# Mutating a nanobody against a surface-adhesin protein E-like domain

The target is a surface-adhesin protein E-like domain-containing protein from Nitrospirota.

Target sequence: MLGNKPGLCLLVASLGMLHGVAWAEWMAIDAQFQSHPLQTAYIDPGTIRREGNLVVLSAVIDWKTMQGGRTPTRFYSTKMTKQFDCVEKRVRTLAATDYDHHMGTGEVIGGGVPASEGHWVTIAPGTLNQGLWETACRKG

Starting nanobody, numbered sequentially along its chain: QVQLQESGGGLVQPGGSLRLSCAASGDTFSILIMGWYRQSPGKQRELVATIFSNGNTIHVYSVKGRFTISRENAKNAWYLQMNSLKPEDTGVYYCHAIQRDGNESWGQGTQVTVSS

All structures and binding changes here are computational predictions, not experimental observations.

## Mutant 1

Q: Does L32M/I58Y/R100S leave the binder's affinity intact?

A: No, predicted affinity drops. In the binder's CDR3, R100 forms a salt bridge with target D98, which a short, neutral serine cannot replace. In CDR1, M32 keeps leucine's contact with target F75 but loses W63. Binder Y58 packs on target L38, which isoleucine only grazed, but the losses apparently outweigh this gain. We keep the starting design.

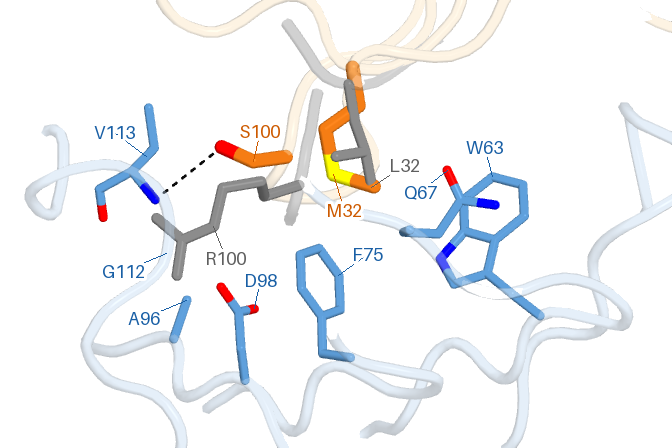
R100S and L32M near target D98, W63 and F75, with old side chains gray, new ones orange and target residues blue. The close-ups each come from a single predicted structure, whose polar contacts are dashed; only those that persist from model to model count as bonds in the text.

## Mutant 2

Q: Is F52I/R100L/E104P likely to harm binding?

A: Yes, severe harm is predicted. The mutant cannot be placed reliably, so we reason from the old contacts. Binder F52 rests on target L38, R100 pairs with target D98, and E104 hydrogen-bonds to target S35 and the L128 backbone. Leucine and proline cannot supply those polar interactions, and proline may also distort CDR3.

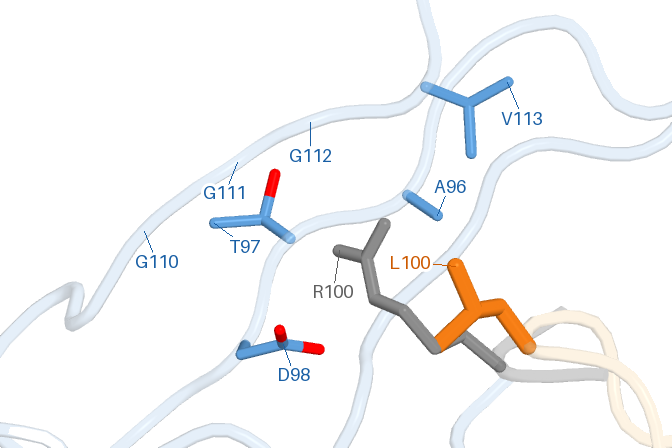
R100L, laid onto the earlier design's pose, near target A96, D98 and V113.

## Mutant 3

Q: Hypothetically, would D27K/I33Y/N103M make binding worse or better?

A: Much worse, by prediction, with no dependable bound arrangement. Binder D27 has no steady contact to lose, but I33 sits against target H36 and W63, where tyrosine may be too bulky. Methionine also cannot reproduce the hydrogen bonds from binder N103 to target K82 and N129.

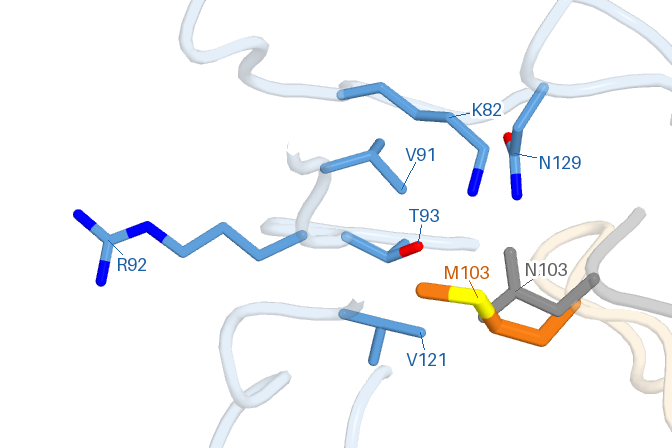
N103M near target K82, V121 and N129.

## Mutant 4

Q: Does I98V/R100E/N103V compromise recognition of the target?

A: Yes, modelled recognition is badly compromised, and the binder's placement becomes uncertain. Valine shortens binder I98, which packs on target H36 and Q39. R100E puts a negative charge where it could repel target D98, and N103V removes a hydrogen-bonding amide. Any of these could contribute.

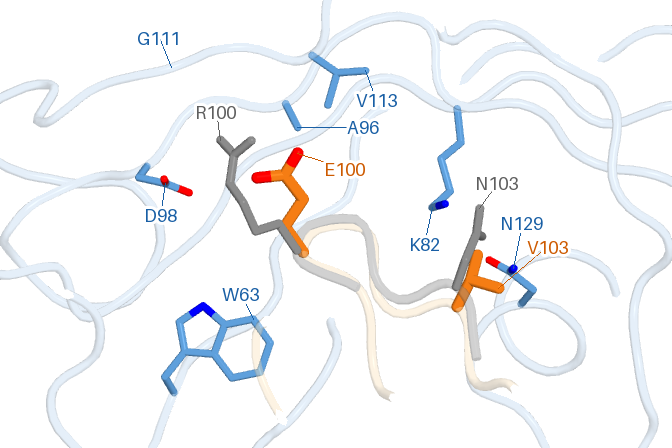
R100E and N103V, superimposed on the earlier design's pose, near target D98, K82 and N129.

## Mutant 5

Q: Does affinity survive L32F/I58Y/G102F?

A: Yes, and predicted affinity actually rises greatly. Binder G102, lacking a side chain, hardly reaches the target. Phenylalanine there packs on target I61, W63, T78 and M80, a largely hydrophobic patch on the strands. Binder F32 keeps target F75 but loses W63, while Y58 settles on target L38.

Elsewhere, binder L47 and F52 replace I33 and I98 against target H36. Covering the hydrophobic patch is a plausible main gain, though the mutations are not tested separately. All three carry forward into the best design so far.

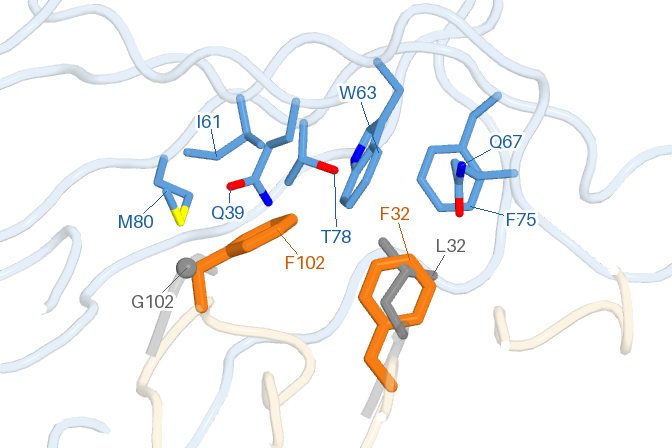
G102F and L32F with target I61, W63, F75, T78 and M80.

## Mutant 6

Q: Is R100N/N103K/E104H likely to be harmful?

A: Yes, likely very harmful, and no convincing complex emerges. Asparagine gives up the salt bridge to target D98. Lysine replaces the binder amide that bonds to target N129, and histidine may be unable to match glutamate's hydrogen bond to the target's L128 backbone.

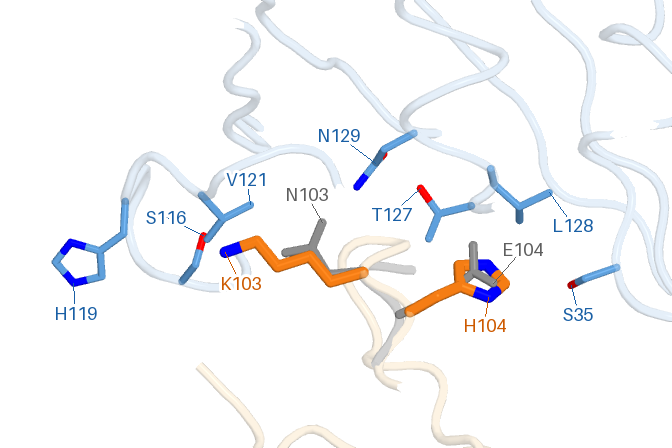
E104H and N103K, placed on the earlier design's pose, near target T127, L128 and N129.

## Mutant 7

Q: Would Y58H/F102L/E104Y make this a worse binder or a better one?

A: Far worse in the calculation, which settles on no clear pose. Binder positions 58 and 102 both shrink, possibly loosening their packing on target L38 and the hydrophobic patch. E104Y removes a carboxylate near target L128, at the start of a helix, where exposed backbone amides generally welcome negative charge.

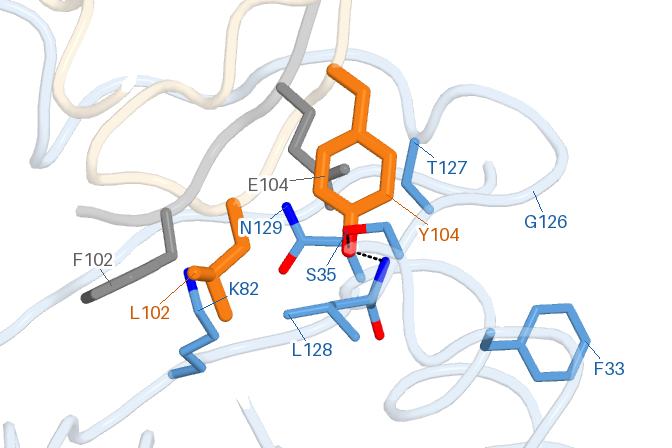
F102L and E104Y with target S35, K82, T127 and L128.

## Mutant 8

Q: Does F52L/F102W/E104H compromise recognition?

A: Yes, predicted recognition suffers greatly, leaving no trustworthy new contacts. The binder gives up the F52 ring that lies against target H36, W63 and Q67, and tryptophan may crowd the hydrophobic patch. Because binder E104 is replaced too, we cannot conclude that tryptophan itself is unsuitable.

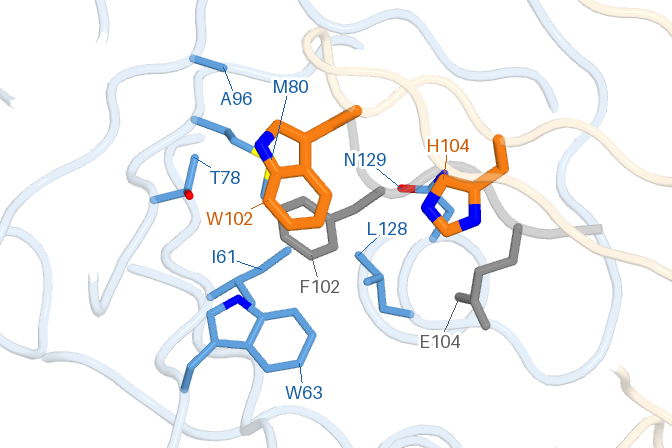
F102W and E104H with target I61, W63, M80 and L128.

## Mutant 9

Q: Does F52I/R100M/D101L leave affinity intact?

A: Yes, computed affinity is about the same. Binder I52 loses the ring's packing, and M100 loses the salt bridge. Binder L101 keeps its backbone hydrogen bond to target K82, which needs no particular side chain, and extends its packing from target T93 to V113 and E117. That may offset the losses, and the salt bridge appears dispensable here. These mutations are not kept.

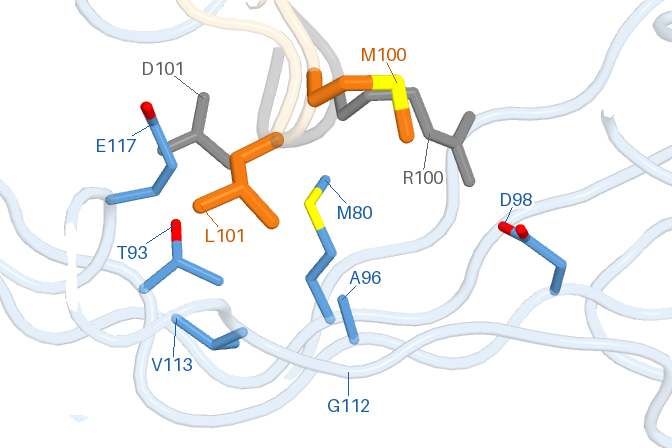
D101L and R100M near target T93, D98, V113 and E117.

## Mutant 10

Q: Should we expect S53Q/D101S/N103R to harm binding?

A: Yes, it is likely harmful. Binder Q53 loses a faint contact with target G68, while S101 retains the backbone bond to target K82 and adds hydrogen bonding to E117. Binder R103 exchanges a hydrogen bond to target N129 for packing on V121, and binder L47 and F52 leave target H36. The lost bond may matter; new contacts alone do not guarantee improvement.

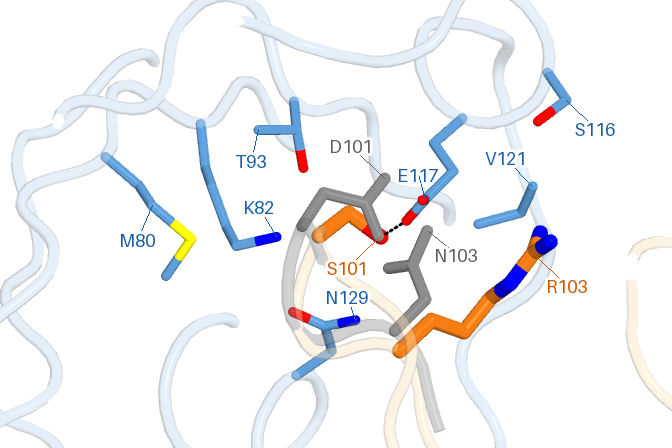
D101S and N103R near target K82, E117, V121 and N129.

## Mutant 11

Q: Hypothetically, would S53E/N54Y/R100K weaken or strengthen binding?

A: Neither, according to the prediction. In CDR2, binder E53 only brushes target G68, as serine did. Binder Y54 trades a hydrogen bond to that glycine's backbone for packing across target G68 and G69. K100, although positive, does not preserve the salt bridge to target D98, again suggesting that it is optional. The best design so far remains mutant 5.

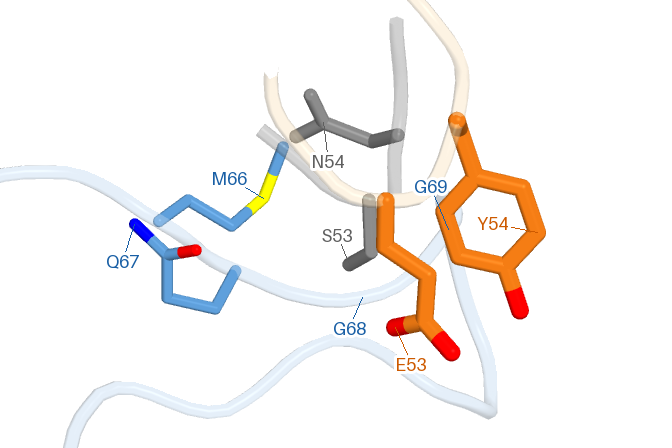
N54Y and S53E beside target M66, Q67, G68 and G69.

## Mutant 12

Q: Does F32Q/Y58H/F102Y impair recognition of the target?

A: No, modelled recognition is essentially unaffected. Binder Y102 preserves the ring's packing on the hydrophobic patch and adds a hydrogen bond to target W63. Binder H58 still rests on target L38, but Q32 only skims target F75. A gain at 102 and a loss at 32 may cancel, and we carry nothing forward.

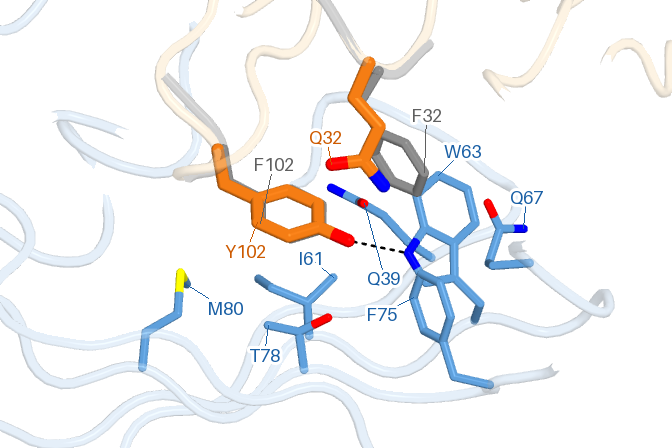
F102Y and F32Q with target I61, W63, F75 and T78.

## Mutant 13

Q: Is affinity preserved with I33V/N56R?

A: Yes, in fact predicted affinity increases. Binder N56 has no stable partner, whereas the longer arginine reaches the backbone of target M66 and hydrogen-bonds to it. The smaller V33 still packs on target W63. Binder F32 also gains target W63 and Q67, and binder I98 returns to target H36 as L47 and F52 leave it. The new bond, the repacking or both could help. This becomes the best design so far.

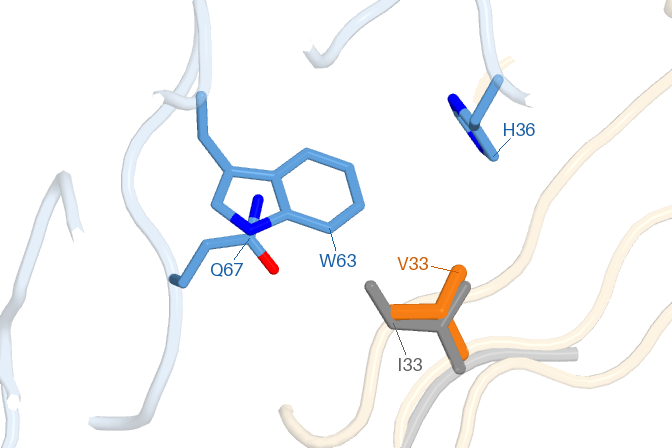
I33V near target H36, W63 and Q67.

## Mutant 14

Q: Is R56F/I98N/E104H likely to damage binding?

A: Yes, heavy damage is expected, and the bound geometry is unresolved. Phenylalanine cannot make arginine's bond to target M66. Asparagine puts a polar group where binder I98 packs on target H36. Histidine replaces the glutamate that bonds to target S35 and the L128 backbone, so several parts of the interface are at risk together.

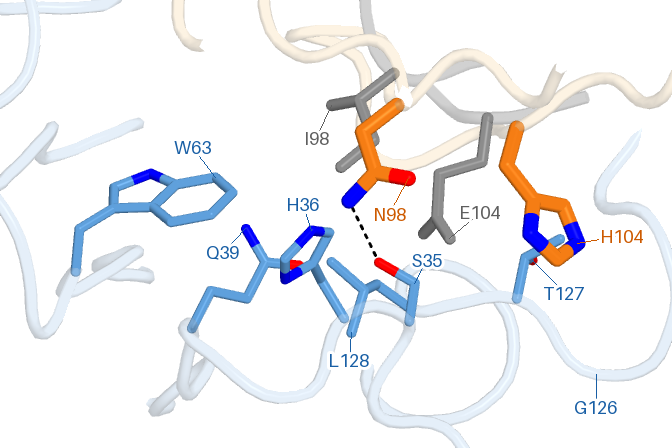
E104H and I98N with target S35, H36, T127 and L128.

## Mutant 15

Q: Would V33I/M34K/N54D make binding worse or better?

A: Neither; computed binding is about level. Binder I33 packs on target W63 as valine does, although neighbouring F32 loses that contact. Binder position 34 has no steady target contact before or after. D54 shifts the binder's packing and hydrogen bond from target G68 to G69, suggesting that this loop accepts different partners. We stay with mutant 13.

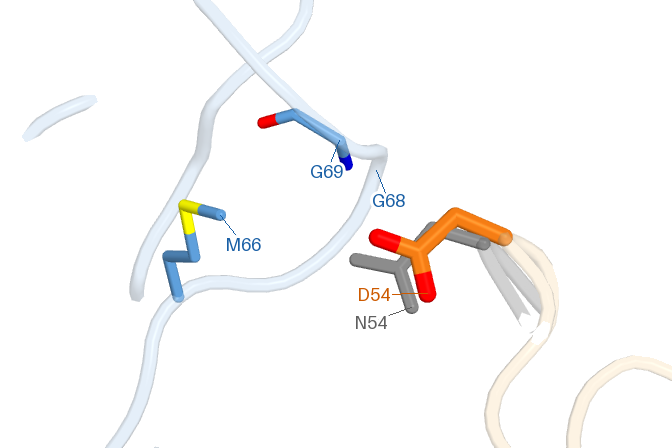
N54D beside target M66, G68 and G69.

## Mutant 16

Q: Does T28I/N54D/F102Y compromise recognition?

A: No, predicted recognition improves. Binder Y102 keeps the packing on target I61, W63, T78 and M80 and adds hydrogen bonds to W63 and T78, whose polar groups suit a hydroxyl. Binder D54 packs on target G69 and gives up the bond to G68, while binder position 28 has no lasting contact either way.

Tyrosine offers the clearest explanation, but it brought no net gain among the different mutations of mutant 12, so the credit remains uncertain. All three mutations join the best design so far.

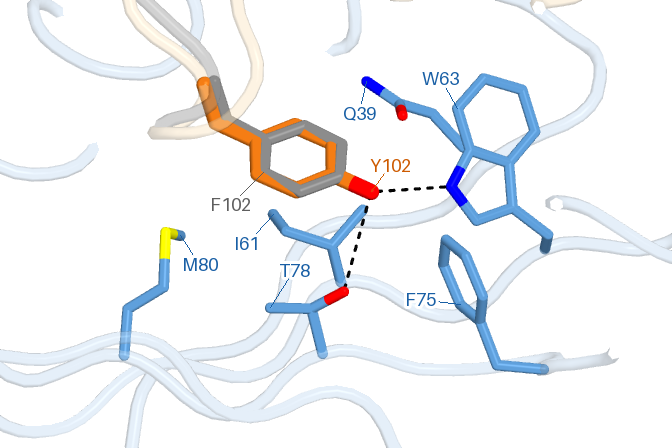
F102Y among target I61, W63, T78 and M80.

## Mutant 17

Q: Does F32S/Y102L/E104M leave affinity intact?

A: No, predicted affinity falls sharply, and the mutant has no reliable placement. Serine removes the binder ring that lies on target W63, Q67 and F75. Leucine lacks both the ring and the hydroxyl of binder Y102, and methionine cannot reproduce glutamate's hydrogen bonds to target S35 and L128.

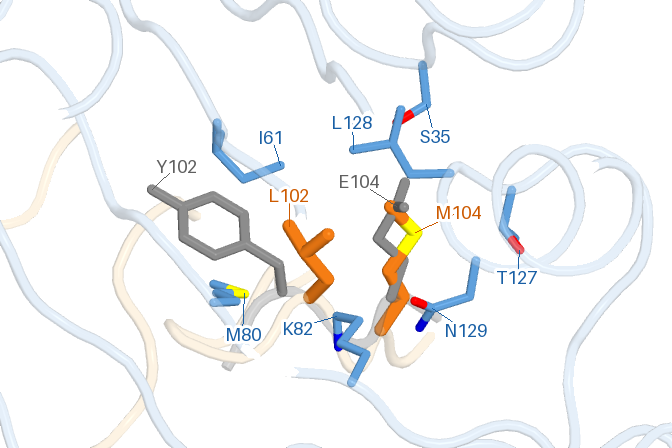
Y102L and E104M with target S35, I61, M80 and L128.

## What this target wants from a binder

The best design overall is mutant 16, predicted to bind far better than the starting nanobody. Relative to the start, it carries T28I/L32F/I33V/N54D/N56R/I58Y/G102Y.

Final sequence: QVQLQESGGGLVQPGGSLRLSCAASGDIFSIFVMGWYRQSPGKQRELVATIFSDGRTYHVYSVKGRFTISRENAKNAWYLQMNSLKPEDTGVYYCHAIQRDYNESWGQGTQVTVSS

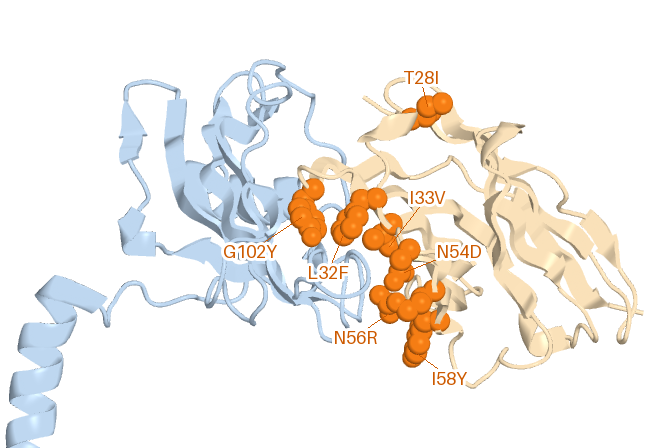
The whole final complex, with the target pale blue, the binder pale orange and side chains that differ from the start as orange spheres.

The predictions favor a CDR3 that combines aromatic packing with well-placed hydrogen bonds. Binder position 102 suits phenylalanine or tyrosine against target I61, W63, T78 and M80, with tyrosine adding polar interactions. Nearby, the favored binder keeps E104 for target S35 and the L128 backbone, N103 for target N129, and a hydrophobic I98 for target H36 and W63.

In the other binder loops, the predictions favor F32 and a compact aliphatic residue at 33 against target W63, a long hydrogen-bond donor such as R56 for the target's M66 backbone, and a ring at 58 on target L38. Binder positions 52, 54, 100 and 101 appear more forgiving, since each changes in a mutant whose predicted binding holds steady.

Above all, the predictions argue against replacing binder E104: every mutant that does so fares far worse. Replacing binder N103 or I98, or putting tyrosine at 33, also accompanies losses. These changes always come with other mutations, so each warning is an inference from the pattern.